The site on this DUF4258 domain-containing protein from Chloroflexota posed a mixed chemical problem. It ran across helices, strands and loops, placing nonpolar side chains beside amides, acids and exposed backbone. A binder had to cover the greasy parts while compensating the polar groups for the water they lost. The binder here was an antibody Fv, with residues numbered sequentially along each chain. All structures and binding outcomes below were computed, not measured.

Target sequence: MPYRVSNHAREEAQRRGIPMELIQQVMASPGQIVAAHRGRNAYQSKVEIDGALYLVRIIVELGDPTSIITVYRTSKIEKYWSSDE

Starting sequences: VH: DVQLQESGPSLVKPSQTLSLTCSVTGDSIRRQVWSWIRKFPGNRLEYMGYVASNDITYYNPSLKSRISITRDTSKNQYYLDLNSVTTEDTATYYCANPQLGYWGQGTLVTVSA VL: DIVLTQSPATLSVTPGNSVSLSCRASQSVFSLLHWYQQKSHESPRLLIKYAKTLASGIPSRFSGSGSGTDFTLSINSVETEDFGMYFCQQAASAPPTFGGGTKLEIK

Modelled complex:
């Protein structure tokens, strides 16, 4: 599954302490794929980081290849995991 | 209590399309990632692919020109189509969400003339 | 694709003894390695996720360790219900791949 990491997404991952191997994991085996703003999609998974549970969200624009636009992690798991829209 | 159940033919002739249905009960399929996984004789497991929301799919490159995974959220079902089968496609087929630990019981499909 | 090599292929053990099963990856999978148990005529059952986290409902006699390329599943004081096949699976790179399995059988 080829994808491209934008310079912005790479910078945001570094700033937010999200290692590239975690991005690789979520893209390879996403827990959910849900709609995001502007016709984008979020590949997301629950991940334990340093003993605490987070939701890692990878915002993509589908294409050939798919482009990763930004990444972030959040403790507000139920906001994104349980919402239907 | 989420349950997955495979259905479809147990015997398919070479060159035909293998078509299977996974029926999911106990939760909606709308948000989760739904996979097909097969186990060959001799206990080798192969991840085939998934379908997710907005009908986003992933297919194992080993199968990519032959595989299609689709879903119907109104029936709470998702499907496997594997084209141009050979005897090497004989396997037990599972529908699954492995990350959540959900697996169907598996269905043996034999490809034989 | 990432190849997972499990050893031994078969492991014979007397109930009450402890065992360790090995899974080696052809390249680093970090901690993105899961363990499954599969008994005859049953579906796979998730035992350990992310190398060491016990899945819900799994007895504490199961534990996992390792990172990178070398991983171990340990069963402390094997019970008769533990006999069957054990598979590792990596989730670090698509496609996810499985090891060839270790058969745990009564000695």
């Amino acid at each position: 599954m080829p994808y491209r990491v934008s310079n912005h997404a790479r910078e945001e991952a570094q700033r937010r302490g999200i290692p590239m191997e975690l991005i690789q994991q979520v893209m390879a085996s996403p827990g959910q794929i849900v709609a995001a703003h502007r016709g984008r999609n979020a590949y997301q998974s629950k991940v334990e980081i340093d003993g605490a549970l987070y939701l890692v969200r990878i915002i993509v624009e589908l294409g050939d290849p798919t482009s990763i636009i930004t990444v972030y992690r959040t403790s507000k798991i139920e906001k994104y995991w349980s919402s239907d829209e | 209590d989420v349950q997955l159940q495979e259905s479809g033919p147990s015997l398919v002739k070479p060159s035909q399309t293998l078509s299977l249905t996974c029926s999911v009960t106990g939760d909606s399929i709308r948000r989760q990632v739904w996979s097909w996984i097969r186990k060959f004789p001799g206990n080798r497991l192969e991840y085939m692919g998934y379908v997710a929301s907005n009908d986003i799919t992933y297919y194992n490159p080993s199968l990519k020109s032959r595989i299609s995974i689709t879903r119907d959220t109104s029936k709470n079902q998702y499907y496997l189509d594997l084209n141009s089968v050979t005897t090497e496609d004989t396997a037990t087929y599972y529908c699954a969400n492995p990350q959540l630990g959900y697996w169907g019981q598996g269905t043996l499909v034999t490809v034989s003339a | 694709d990432i190849v997972l090599t499990q050893s031994p292929a078969t492991l014979s053990v007397t109930p009450g003894n402890s065992v360790s099963l090995s899974c080696r990856a052809s390249q680093s999978v970090f901690s993105l390695l899961h363990w499954y148990q599969q008994k005859s005529h049953e579906s796979p059952r998730l035992l350990i996720k992310y190398a060491k986290t016990l899945a819900s409902g799994i007895p504490s006699r199961f534990s996992g360790s390792g990172s990178g390329t070398d991983f171990t599943l340990s069963i402390n004081s094997v019970e008769t219900e533990d006999f069957g096949m054990y598979f590792c699976q990596q989730a670090a790179s698509a496609p996810p791949t499985f090891g060839g399995g270790t058969k745990l059988e009564i000695k």

In the starting model, the light chain lay along the target helix bearing E21, Q24, Q25 and A28. The heavy chain covered target S29, P30 and the following strand, and reached the backbone near the target's C-terminus. Each trial made one replacement in the parent sequence, meaning the best design up to that point.

## Trial 1: heavy-chain S53W

Predicted affinity for the target fell after heavy-chain S53W. In CDR-H2, the serine had hydrogen-bonded to the backbone of target I33. Tryptophan gave up that bond and lay against target V34 and A35, while heavy-chain R30 gained a salt bridge to target D84. The new contacts apparently did not repay the loss, perhaps because covering a backbone group without offering it a partner is costly.

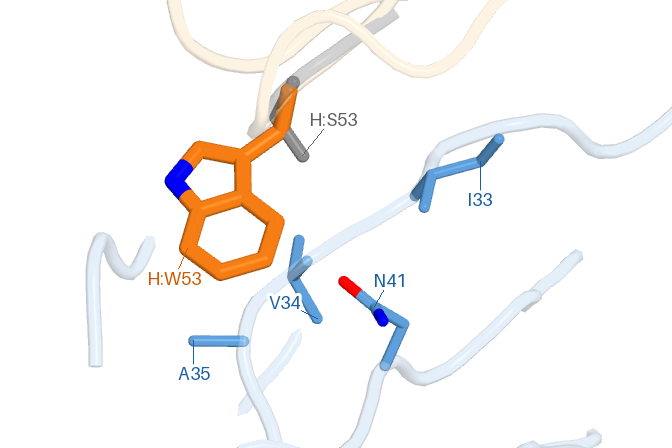
Heavy-chain S53W is shown with the old side chain in gray, the new one in orange, and target I33, V34, A35 and N41 in blue. These views use one predicted model apiece and draw its polar contacts as dashes; the description keeps to bonds found in a majority of the models.

## Trial 2: light-chain P96L

Light-chain P96L was predicted to make a better binder. The CDR-L3 proline had only grazed target A28 and S29, whereas leucine settled against S29, and heavy-chain Q99 gained a hydrogen bond to that same serine. Leucine reaches farther than a proline ring and may have filled spare room there. The replacement was carried forward into the parent sequence.

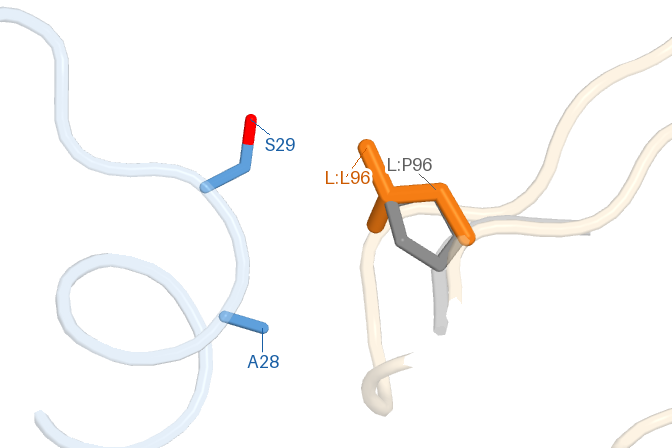
Light-chain P96L is shown beside target A28 and S29.

## Trial 3: heavy-chain Y50W

The heavy-chain Y50W variant performed worse than the parent sequence in the predictions. Both rings at this CDR-H2 position rested on target P30 and I33, so the local contacts did not explain the decline. Farther away, heavy-chain R31 lost its hydrogen bond to the backbone of target Y80, suggesting that the larger ring may have shifted the fit.

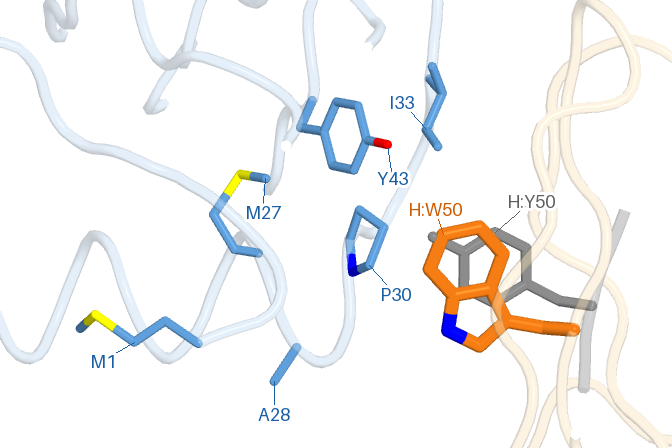
Heavy-chain Y50W is shown among target residues including M1, P30, I33 and Y43.

## Trial 4: heavy-chain Y50A

Versus the parent sequence, the heavy-chain Y50A variant was predicted to be much the weaker binder. Alanine removed the ring that had covered target P30 and I33, and the complex could no longer be modelled reliably. Taken with the tryptophan result, this suggested that the patch needed substantial nonpolar cover of about tyrosine's size.

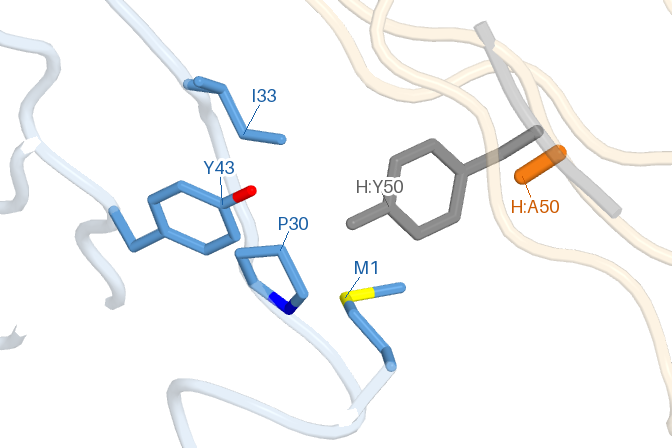
Heavy-chain Y50A is shown with target M1, P30, I33 and Y43.

## Trial 5: heavy-chain R31Y

The heavy-chain R31Y variant, set against the parent sequence, was computed to be a roughly equivalent binder. The CDR-H1 arginine had bonded to the backbone of target Y80 and touched S82 and S83. Tyrosine lost the bond but lay along target S82, S83 and D84. Heavy-chain S28 also gained a hydrogen bond to target D84, and light-chain L96 met target A28. Gains and losses seemed to cancel, and arginine stayed.

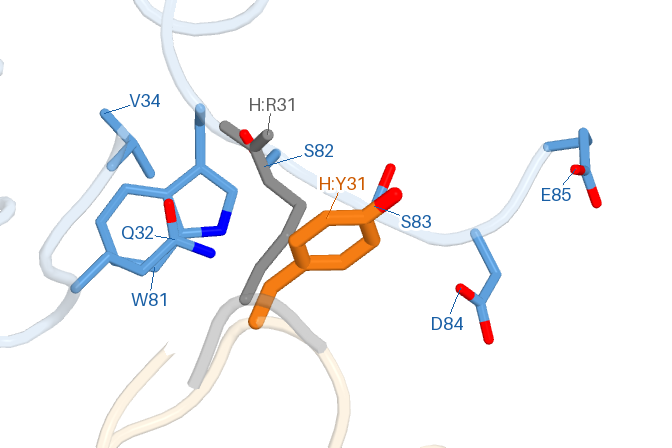
Heavy-chain R31Y is shown near target residues including W81, S82, S83 and D84.

## Trial 6: light-chain L32E

Predicted affinity dropped sharply after light-chain L32E. The CDR-L1 leucine had leaned on target Q25, but the glutamate variant yielded no trustworthy bound arrangement. Charge was a plausible cause: a carboxylate is expensive to strip of water, and this one would have sat near the acidic target E21.

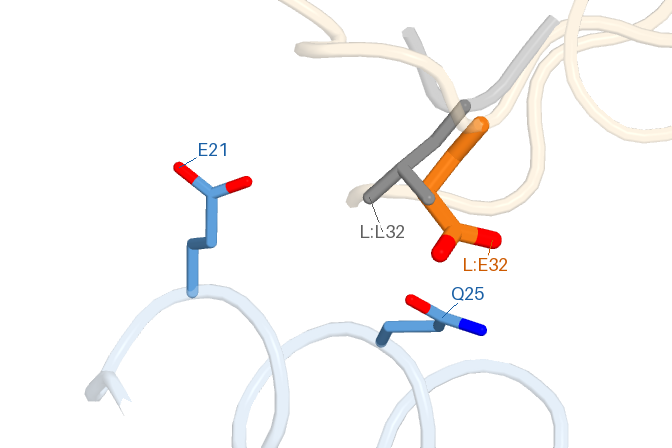
Light-chain L32E is overlaid on the earlier design's pose beside target E21 and Q25.

## Trial 7: heavy-chain V33D

Heavy-chain V33D was predicted to make a far worse binder. The CDR-H1 valine had nestled against target P30 and Q32, and with aspartate the antibody could not be placed with any certainty. Since the two side chains are similar in size, the likely problem was putting a charge where nonpolar surface had met the target's proline ring.

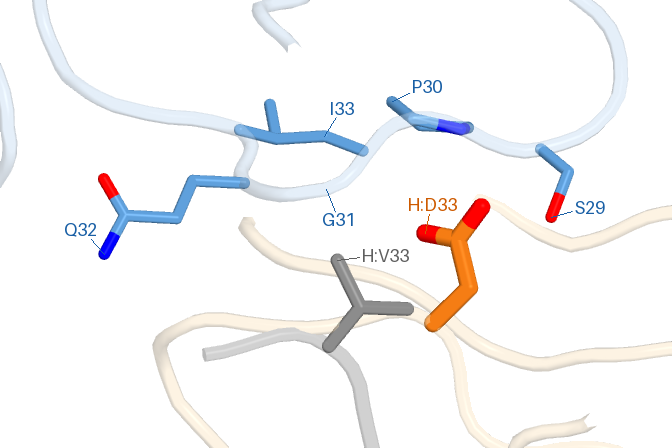
Heavy-chain V33D is shown with the target stretch from S29 to I33.

## Trial 8: light-chain L32Q

The light-chain L32Q variant performed about on par with the parent sequence in the calculations. Glutamine preserved leucine's contact with target Q25 and added a hydrogen bond to it, which may only have repaid the cost of shedding water. Glutamine resembles glutamate without the charge, so this supported charge as the trouble in trial 6. Leucine was retained.

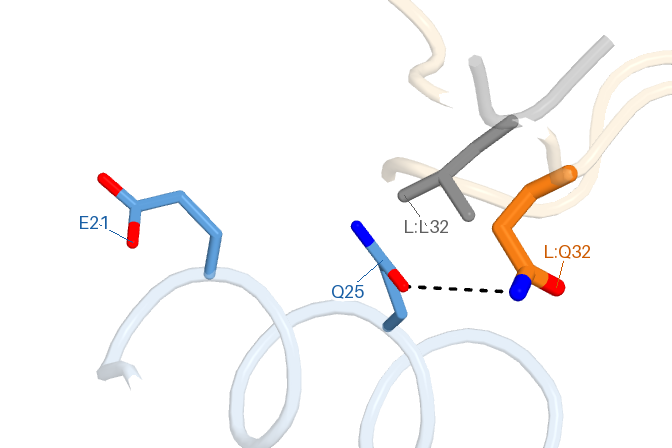
Light-chain L32Q is shown beside target E21 and Q25.

## Trial 9: heavy-chain P98G

Compared with the parent sequence, the heavy-chain P98G variant was expected to be the stronger binder. The CDR-H3 proline had made no consistent contact, whereas the glycine backbone hydrogen-bonded to target S29. Glycine has the amide hydrogen that proline lacks, as well as more freedom to turn, and either could have enabled that bond.

Heavy-chain Q99 lost the bond to target S29 gained in trial 2, but kept its bond to that residue's backbone. Light-chain F30, Y50 and L96 came against target Q24, Q25 and A28, respectively, suggesting a closer fit along the helix. Heavy-chain P98G joined light-chain P96L in the parent sequence.

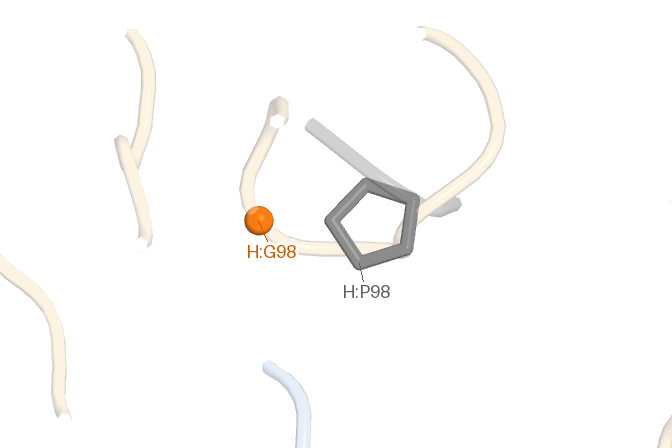
Heavy-chain P98G is shown with the old binder overlaid on the new pose and no target residue near enough to draw.

## Trial 10: light-chain F30Y

The light-chain F30Y variant, set against the updated parent sequence, was predicted to bind about equally well. The CDR-L1 ring still covered target E21 and Q24 and now hydrogen-bonded to Q24, while light-chain L32 picked up target E21. The extra bond may merely have replaced one to water, and phenylalanine stayed.

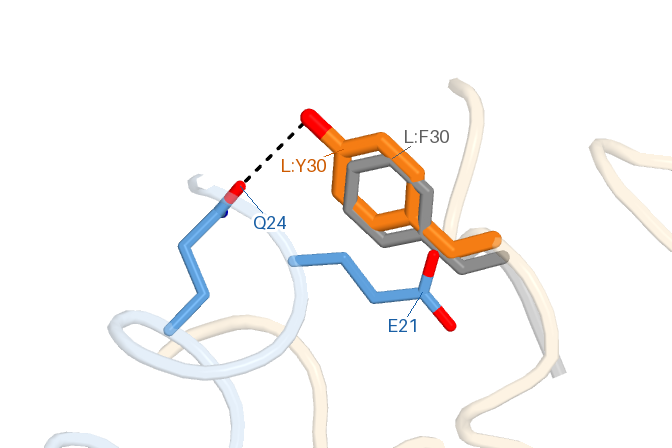
Light-chain F30Y is shown with target E21 and Q24.

## Trial 11: heavy-chain V33A

Computed affinity was reduced after heavy-chain V33A. Valine had fitted against target P30, G31 and Q32. Alanine instead made a backbone-to-backbone hydrogen bond with target G31, and heavy-chain Q99 lost its bond to the backbone of target S29. No charge was introduced this time, so valine's bulk appeared to matter in its own right.

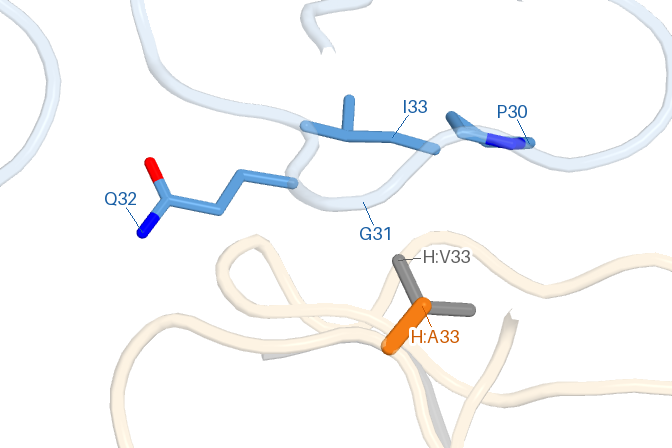
Heavy-chain V33A is shown beside target P30, G31, Q32 and I33.

## Trial 12: light-chain S93N

Light-chain S93N was predicted to be an essentially neutral change. The CDR-L3 serine had only brushed target A28, and asparagine reached target Q24 with a hydrogen bond. However, light-chain Y50 and L96 lost their respective contacts with target Q25 and A28, which may have offset the gain. The replacement was not kept.

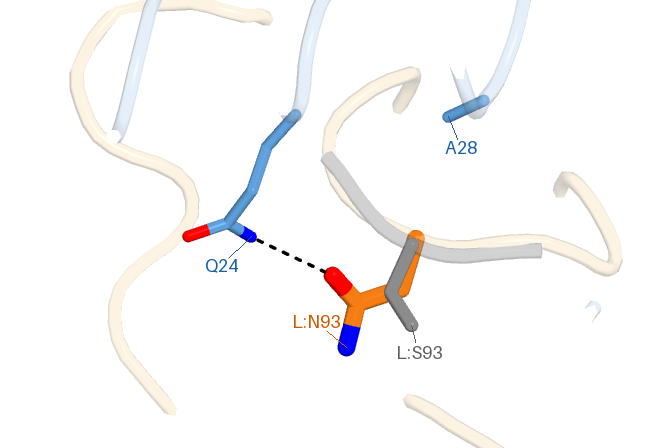
Light-chain S93N is shown with target Q24 and A28.

## Trial 13: heavy-chain S53V

The heavy-chain S53V variant performed worse than the parent sequence in the modelling. Valine traded the hydrogen bond to the target I33 backbone for nonpolar contact with I33 and V34. Heavy-chain R31 and V33 gained contacts with target V34 and I33, respectively, while light-chain F30 lost target Q24. Valine is far smaller than tryptophan, which pointed to the missing hydroxyl as their shared defect.

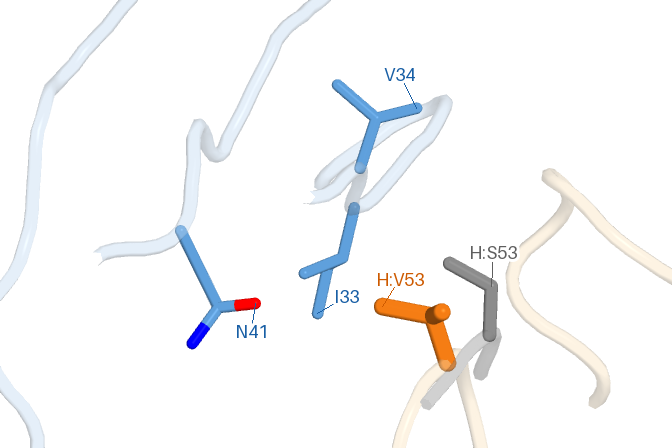
Heavy-chain S53V is shown near target I33, V34 and N41.

## Trial 14: light-chain A94W

Versus the parent sequence, the light-chain A94W variant was predicted to be the weaker binder. Like alanine, tryptophan at this CDR-L3 position touched target M1, which heavy-chain Y50 now also reached. But the light-chain A92 backbone lost its hydrogen bond to target Q24, and heavy-chain I56 parted from target N41. Accommodating the large ring probably disturbed the wider interface.

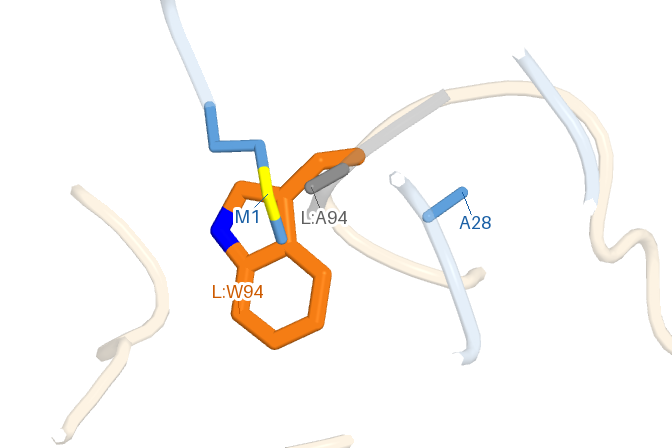
Light-chain A94W is shown with target M1 and A28.

## Trial 15: light-chain P95R

The light-chain P95R variant, set against the parent sequence, was modelled as a comparable binder. Neither residue at this CDR-L3 position engaged the target consistently, which may explain the tolerance. The light-chain A92 bond to target Q24 and the light-chain L96 contact with target A28 both disappeared at no evident cost, so losing that bond alone probably did not explain trial 14. Proline remained.

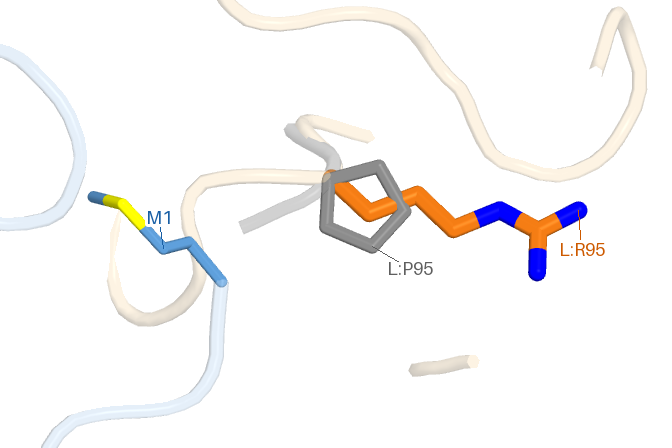
Light-chain P95R is shown with target M1.

## Trial 16: heavy-chain S53F

Predicted affinity declined after heavy-chain S53F. Phenylalanine spread over target I33, V34 and A35 but gave up serine's bond to the I33 backbone. As with tryptophan and valine, added nonpolar contact seemed a poor exchange for that polar partner, and serine stayed.

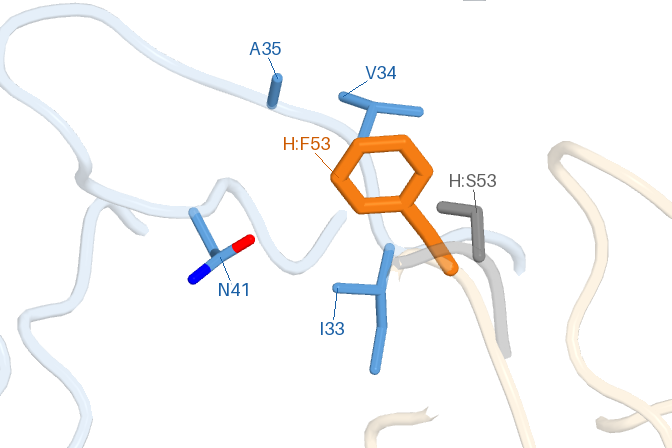
Heavy-chain S53F is shown beside target I33, V34, A35 and N41.

## The resulting design and the target's preferences

The best design carried light-chain P96L and heavy-chain P98G, and was predicted to bind far better than the starting antibody, with a confidently modelled interface.

Final sequences: VH: DVQLQESGPSLVKPSQTLSLTCSVTGDSIRRQVWSWIRKFPGNRLEYMGYVASNDITYYNPSLKSRISITRDTSKNQYYLDLNSVTTEDTATYYCANGQLGYWGQGTLVTVSA VL: DIVLTQSPATLSVTPGNSVSLSCRASQSVFSLLHWYQQKSHESPRLLIKYAKTLASGIPSRFSGSGSGTDFTLSINSVETEDFGMYFCQQAASAPLTFGGGTKLEIK

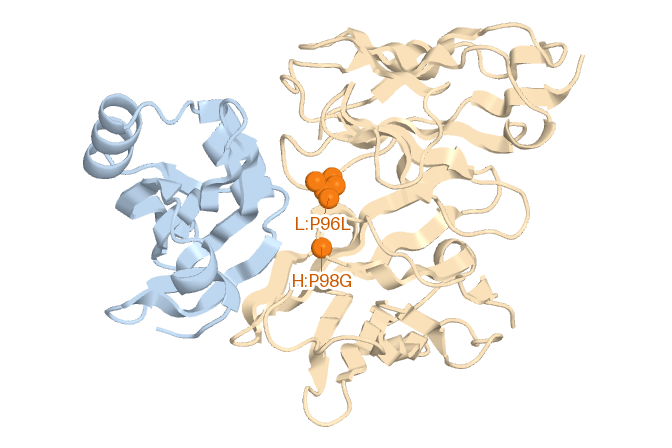
The whole final complex is shown with the target in pale blue, the binder in pale orange, and light-chain P96L and heavy-chain P98G as orange spheres.

The predictions favored closely sized, uncharged cover over the target stretch from P30 to I33, supplied by valine at heavy-chain 33 and tyrosine at heavy-chain 50, with serine at heavy-chain 53 bonding to the strand's backbone. Both improvements arose around target A28 and S29, where leucine at light-chain 96 added nonpolar reach and glycine at heavy-chain 98 offered a backbone hydrogen bond.

Other positions allowed more choice. Along the target helix, light-chain 30 accepted phenylalanine or tyrosine, and light-chain 32 accepted leucine or glutamine. Near the target's C-terminus, heavy-chain R30 and R31 formed salt bridges with target D84 in the final model, although tyrosine had earlier served about as well at heavy-chain 31. Extra side-chain hydrogen bonds to target Q24 or Q25 brought no clear predicted gain.

The predictions disfavored acids at heavy-chain 33 and light-chain 32, shrinking heavy-chain 33 or 50 to alanine, tryptophan at heavy-chain 50 or light-chain 94, and trading the heavy-chain S53 hydroxyl for nonpolar bulk.